Substitutions in a minibinder against a Lachnospiraceae nucleotidyltransferase domain

The target, a nucleotidyltransferase domain-containing protein from Lachnospiraceae, has the sequence: MTAQVSKIVENDFRKRLERVLYLIESYGIRYSEIGVFGSYARNDYVAASDIDLCIITDYRPGLKVSGSLREDAEELNVDIVWITPDSFQNSDSRFMTNIRKDYRRVA

The 80-residue starting binder has the sequence: MSPEEEAIFERIQAILAEEPDDEEERRERLRRELGKLSARGLNRFSDILFAAGIDPDEIEDYADVYAERKAELRRRRRRQ

Structure prediction before any mutation:
Amino acid sequence: MTAQVSKIVENDFRKRLERVLYLIESYGIRYSEIGVFGSYARNDYVAASDIDLCIITDYRPGLKVSGSLREDAEELNVDIVWITPDSFQNSDSRFMTNIRKDYRRVA
Amino acid sequence: MSPEEEAIFERIQAILAEEPDDEEERRERLRRELGKLSARGLNRFSDILFAAGIDPDEIEDYADVYAERKAELRRRRRRQ
């Protein structure tokens, strides 16, 4: 690994994350918190990785809003998951356990 | 969303709304319908579930389908 390649990739991922956080605010999405999980959160990602992002919220946006956000996030290789606070705190599913394992709050 | 994907979505919503007599049979039908979705269809499906008041983690098989979807998306990006 070269430090310069890793720095270029790191800057790209940071800008993508910042852009998606801006979009979430611009769509008026209310949330309790937003975090990342998966390879980005573990810092073991590669250039081709997506950013796995969860929005922890009881706010359920309409399909026009969620669809537009999804399309914007896909252009940035950000994969959004919607989670309620109750599920994040209390669910024993493999899905939720995998998310909590790596979770890192970003907003 | 294509008419085919809309039909799949409608069937999945109907399955989720059931009060099943045979939960394993319902789970198998649900997994078959989820398996028909493309990787992008699965992403969109999670939005639709959440809008309908269903957290994706309420679907036990979703973790496996999600993992398969992520692997497919990574393969497509590597080919692009």

The binder meets the target through its third and fourth helices and the loop between them. The site includes the target's acidic Asp50, Asp52 and Asp79, basic Arg60 and Arg70, and hydrophobic Leu63, Val81, Trp82 and Phe95. All structures and effects on binding here are computed, not measured. Each round modifies the working design, the best so far, and is compared with it.

Round 1 tries Arg44→His in helix 3, where the arginine has no steady target contact. The predicted effect on binding is strongly negative. No reliable pose emerges, and the starting contacts do not explain why.

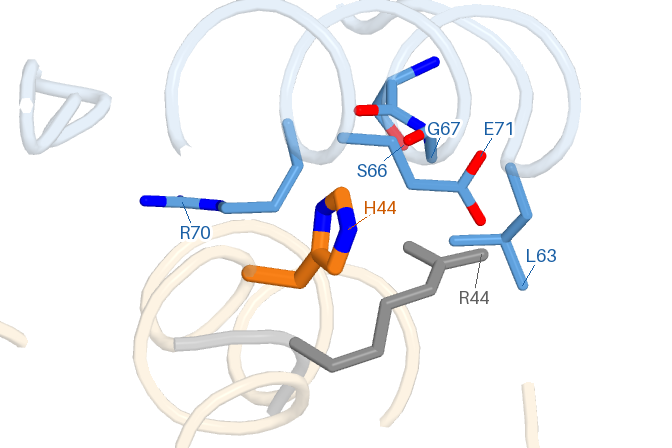
Arg44→His laid onto the earlier pose near target Leu63, Ser66 and Arg70, with the old side chain gray, the new one orange and target residues blue. Dashes in these pictures mark polar contacts in a single prediction; the description keeps to bonds found in a majority of the models.

Round 2 tries Asp47→Leu + Lys70→Arg. Asp47 packs against target Ser66, forms a salt bridge with target Arg70 and hydrogen-bonds to target Trp82. Lys70, in helix 4, pairs with target Asp50, Asp52 and Asp79. The variant is predicted to bind far more loosely. Its placement is uncertain, and either substitution could be responsible.

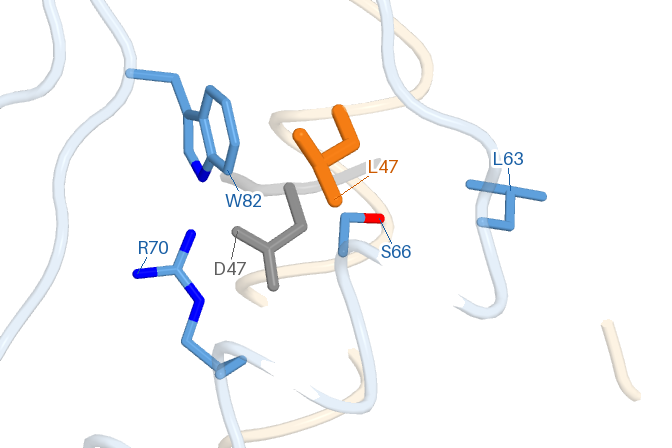
Asp47→Leu with target Ser66, Arg70 and Trp82.

Round 3 tries Lys70→Arg alone, at those same target aspartates. It probably impairs binding severely, by the prediction. Again there is no dependable pose, so this substitution could account for round 2 by itself. The charge is preserved, which suggests that arginine's broader tip fits poorly here.

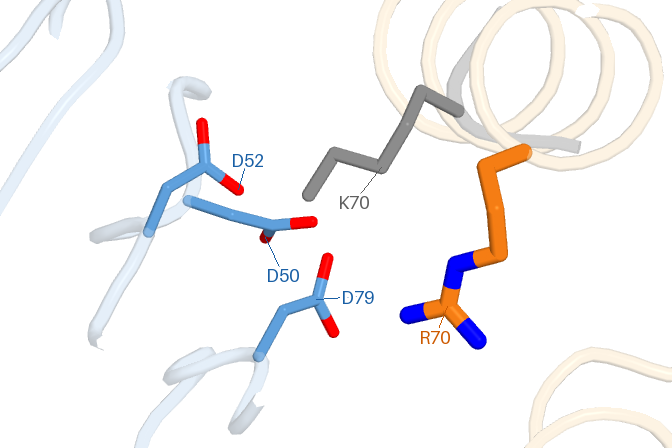
Lys70→Arg with target Asp50, Asp52 and Asp79.

Round 4 tries Tyr66→Ser + Lys70→Arg. Tyr66, in helix 4, rests on target Val81 and Phe95, while Lys70 faces the aspartates. Predicted engagement is reduced relative to the working design. With no trustworthy pose and the arginine present, the cost of losing the aromatic ring is unclear.

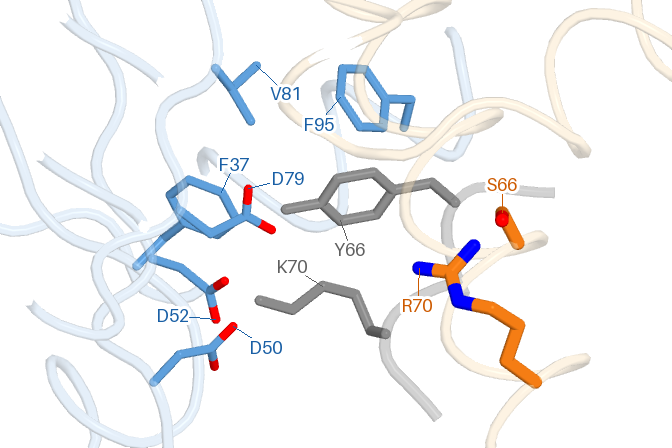
Tyr66→Ser + Lys70→Arg laid onto the earlier pose near target Asp50, Asp52, Asp79, Val81 and Phe95.

Round 5 tries Gly35→Ser in helix 2, where the glycine has no steady target contact. According to the prediction, the binder holds the target better, and this becomes the working design. Ser35 makes no steady contact either, but binder Arg44 gains a hydrogen bond to target Ser66, while binder Arg69 loses its salt bridge to target Asp79. Replacing a flexible glycine may steady the helix.

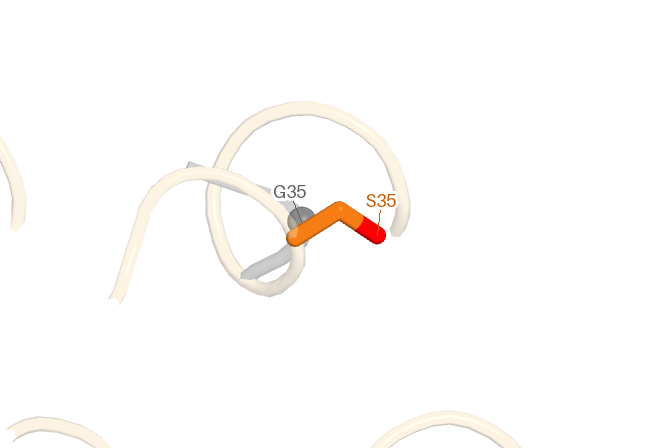
Gly35→Ser, with no target residue close enough to draw.

Round 6 tries Lys70→Thr, where the lysine now pairs with target Asp52 and Asp79. The computed effect on binding is negative. Thr70 makes no lasting contact, and binder Tyr62 and Ala63 slip off target Phe95. Together with round 3, this suggests that the position needs both lysine's charge and its slender shape.

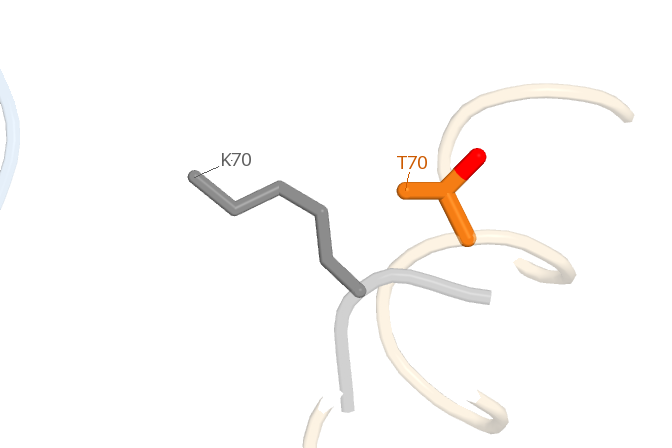
Lys70→Thr with the old binder laid onto the new pose and no target residue close enough to draw.

Round 7 tries Asp47→Arg, replacing the helix 3 partner of target Ser66, Arg70 and Trp82. The variant is expected to bind far more loosely. It finds no convincing pose, plausibly because a positive charge now faces target Arg70 where a salt bridge had been.

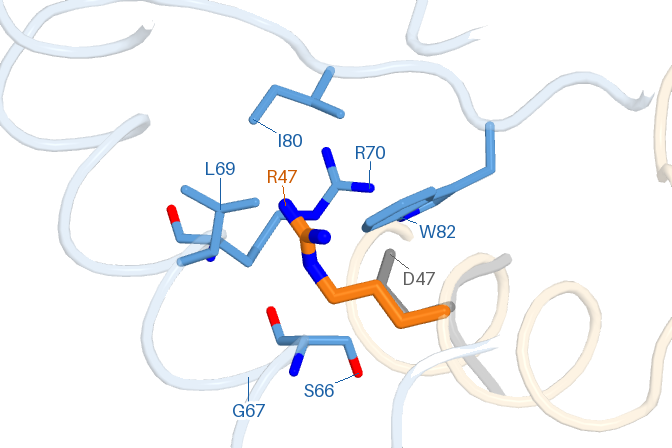
Asp47→Arg laid onto the earlier pose near target Ser66, Arg70 and Trp82.

Round 8 tries Asp57→Thr in the loop, where the aspartate hydrogen-bonds to target Ser91 and Ser93 and touches target Met96. The prediction is that it makes little difference to binding, and it is not kept. Thr57 hydrogen-bonds to target Ser87 and packs against target Phe95 and Met96, apparently an even trade.

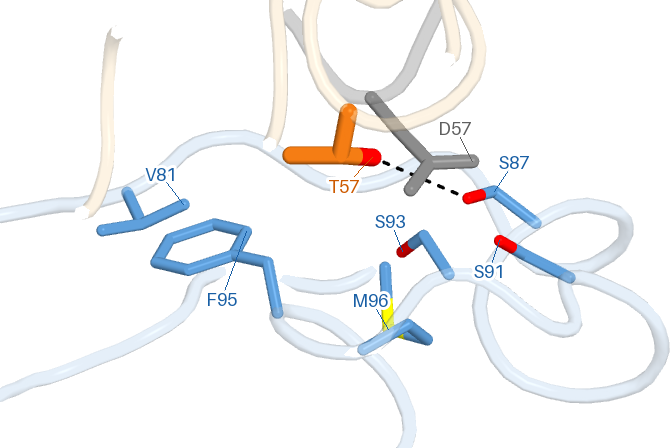
Asp57→Thr with target Ser87, Ser91, Ser93, Phe95 and Met96.

Round 9 tries Arg77→Thr near the end of helix 4, where the arginine forms a salt bridge with target Asp50 and a hydrogen bond with target Asn77. Predicted engagement is comparable to that of the working design, which stays unchanged. Thr77 only grazes target Ala48, so the arginine's contacts seem dispensable.

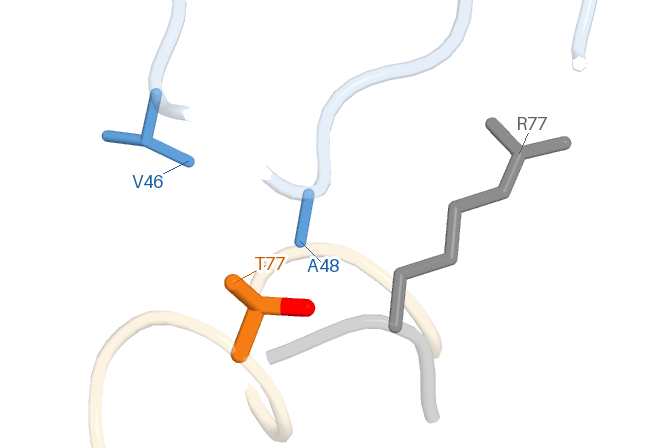
Arg77→Thr with the old binder laid onto the new pose, near target Val46 and Ala48.

Round 10 tries Arg44→His + Leu73→Tyr. Arg44 now hydrogen-bonds to target Ser66 and the backbone of target Leu63, while Leu73 just brushes target Asp50. The binder is predicted to be much worse at holding the target. No firm pose results, as with histidine alone in round 1, so the tyrosine cannot be judged.

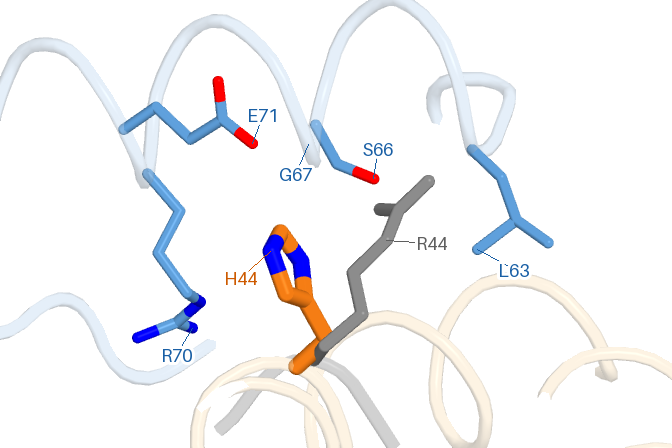
Arg44→His with target Leu63, Ser66 and Arg70.

Round 11 tries Asn43→Glu in helix 3, where the asparagine lies against target Arg70. The predicted effect on binding is strongly negative. The binder cannot be placed reliably. Glutamate might seem a natural partner for arginine, but target Glu74 and Asp79 are also nearby and may repel it.

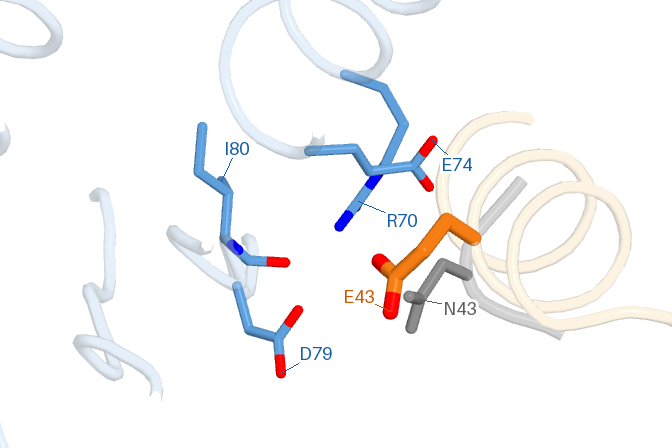
Asn43→Glu laid onto the earlier pose near target Arg70, Glu74 and Asp79.

Round 12 tries Ser46→Tyr + Ala63→Leu. Ser46, in helix 3, hardly reaches target Arg70, and Ala63, in helix 4, sits on target Phe95. The variant is predicted to bind more tightly, and both substitutions enter the working design. Tyr46 packs against target Val81 and Trp82 and hydrogen-bonds to the latter's backbone, while binder Leu63 stays on Phe95. Binder Arg74 gains a salt bridge to target Asp79, although binder Arg44 loses its hydrogen bonds. Larger side chains probably cover this hydrophobic surface better, but neither can be credited separately.

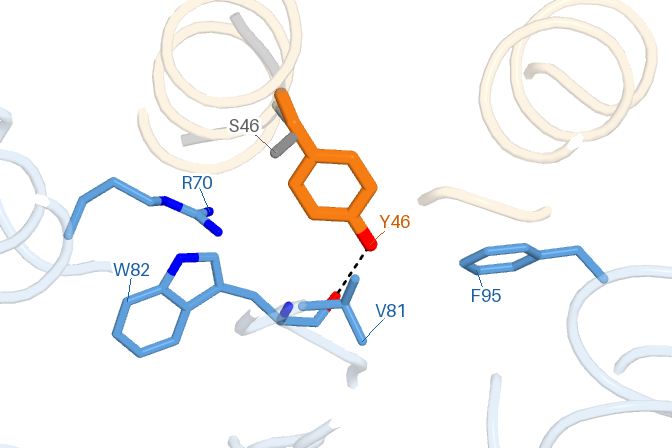
Ser46→Tyr with target Arg70, Val81, Trp82 and Phe95.

Round 13 tries Ile48→Val + Ala51→Leu, at helix 3 positions that both pack against target Leu63. The pair probably impairs binding, according to the prediction. Val48 scarcely reaches that leucine, Leu51 spreads along target Arg60 to Leu63, and binder Phe50 leaves target Thr57. The cause could be lost packing at 48, crowding at 51, or both.

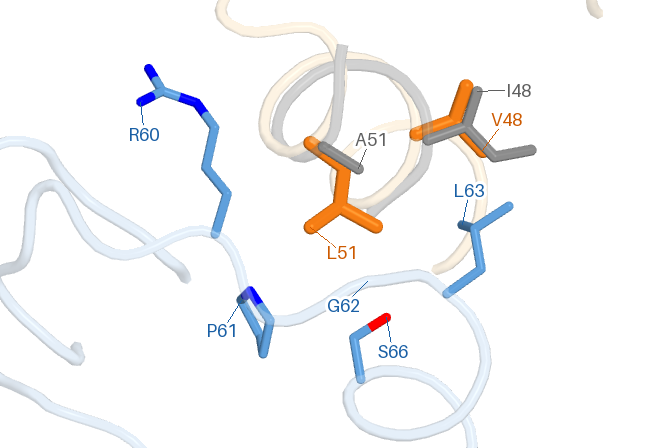
Ile48→Val + Ala51→Leu with target Arg60, Pro61, Gly62 and Leu63.

Round 14 tries Asp47→Ser + Arg74→Met. Asp47 still engages target Ser66, Arg70 and Trp82, and Arg74, in helix 4, pairs with target Asp50, Asp52 and Asp79. Predicted engagement falls far below that of the working design. No credible pose remains. Each substitution removes a complementary charge, so either might be to blame.

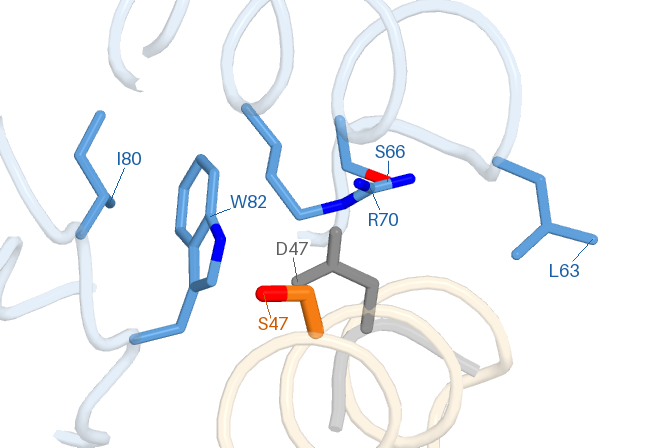
Asp47→Ser with target Ser66, Arg70 and Trp82.

Round 15 tries Arg27→Glu in helix 2, where the arginine lies close to the like-charged target Arg94. The prediction makes the binder worse at holding the target. Glu27 has no steady target contact, so an apparent repulsion goes without a salt bridge replacing it. The contacts do not explain the decline.

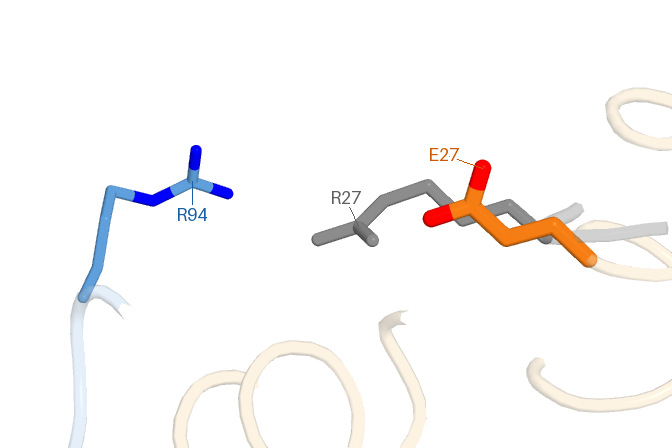
Arg27→Glu with target Arg94.

Round 16 tries Gly53→Tyr in the loop, where the glycine lightly touches target Arg60. The computed effect on binding is negative. Tyr53 packs against that arginine, but binder Phe50 loses target Thr84 and binder Asp57 no longer packs on target Ser87. The loop may need glycine's backbone freedom more than the added contact.

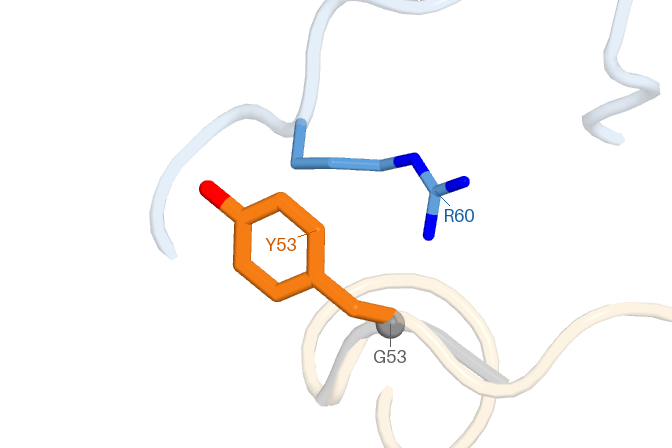
Gly53→Tyr with target Arg60.

Round 17 tries Arg32→Glu in helix 2, where the arginine has no steady target contact. The variant is expected to bind more tightly and becomes the working design. Glu32 also stays off the target, but the loop's contacts shift. The binder's Ile54 gains a backbone hydrogen bond and its Asp55 a salt bridge, both to target Arg60, while hydrogen bonds to target Ser87 and Ser91 are lost. The benefit seems indirect, perhaps from better charge balance in an arginine-rich helix.

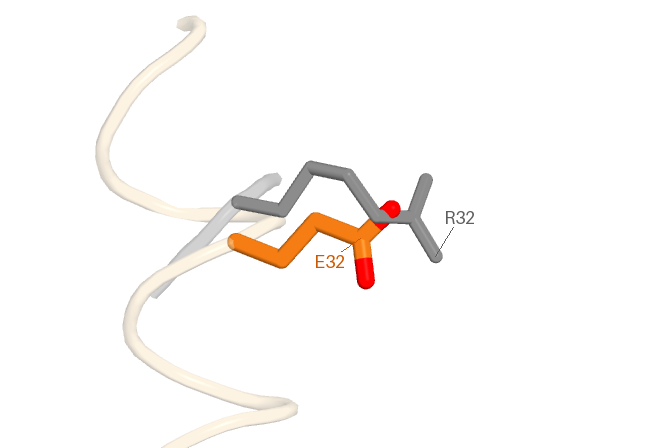
Arg32→Glu, with no target residue close enough to draw.

Round 18 tries Gln13→Asp in helix 1, where the glutamine makes no steady target contact. It is predicted to impair binding severely. Asp13 makes none either, yet the binder's Ile54, Asp57 and Glu60 lose hydrogen bonds to target Arg60, Ser87 and Ser91, respectively. Aspartate is a poor helix former and may unsettle the fold.

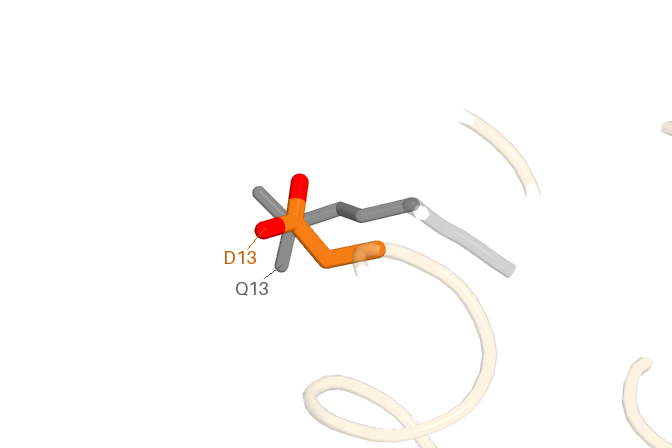
Gln13→Asp, with no target residue close enough to draw.

Round 19 tries Tyr66→Phe + Arg76→Glu in helix 4. Tyr66 rests on target Phe95, and Arg76 has no steady target contact. The binder is predicted to hold the target far less well. Neither new residue maintains a contact, and binder Ile54 loses its hydrogen bond to target Arg60. The missing hydroxyl or the reversed charge may shift the helix, but their effects cannot be separated.

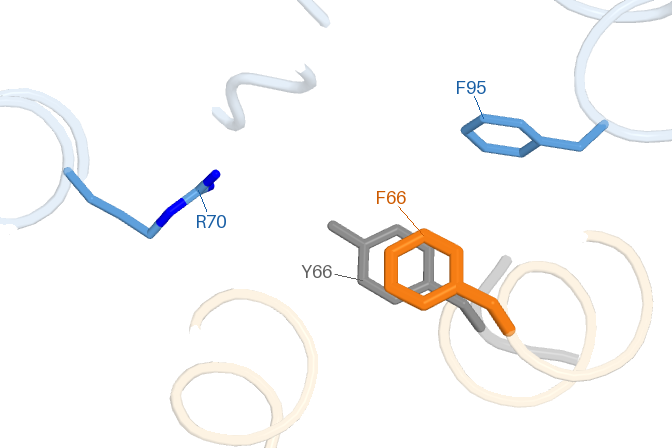
Tyr66→Phe with target Arg70 and Phe95.

The best design overall comes from round 17 and carries Arg32→Glu + Gly35→Ser + Ser46→Tyr + Ala63→Leu. It is predicted to bind far better than the start, with a confidently modelled interface.

Its sequence is: MSPEEEAIFERIQAILAEEPDDEEERRERLREELSKLSARGLNRFYDILFAAGIDPDEIEDYLDVYAERKAELRRRRRRQ

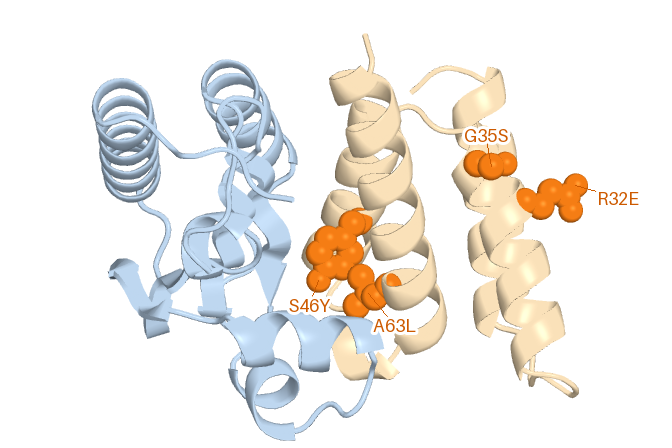
The final complex, with the target pale blue, the binder pale orange and side chains that differ from the start as orange spheres.

For this target, the predictions favor complementary charges around a hydrophobic surface. They favor the binder's Asp47 against target Arg70 and Trp82, with neutral Asn43 and Arg44 nearby. Facing the target's aspartates, they favor lysine specifically at binder position 70, and probably Arg74, whereas binder Arg77 can be spared.

The favored packing puts binder Tyr46 on target Val81 and Trp82, binder Leu63 and Tyr66 on target Phe95, and binder Ile48 and Ala51 on target Leu63, although these were varied only in pairs. Binder Phe50, never varied, lies against target Arg60 and Trp82. The binder's loop does better with Gly53 and tolerates aspartate or threonine at 57. Away from the interface, Glu32 and Ser35 are favored in the binder. The predictions argue against giving it aspartate at 13, glutamate at 27 or 43, histidine at 44, tyrosine at 53, arginine at 47, or arginine or threonine at 70.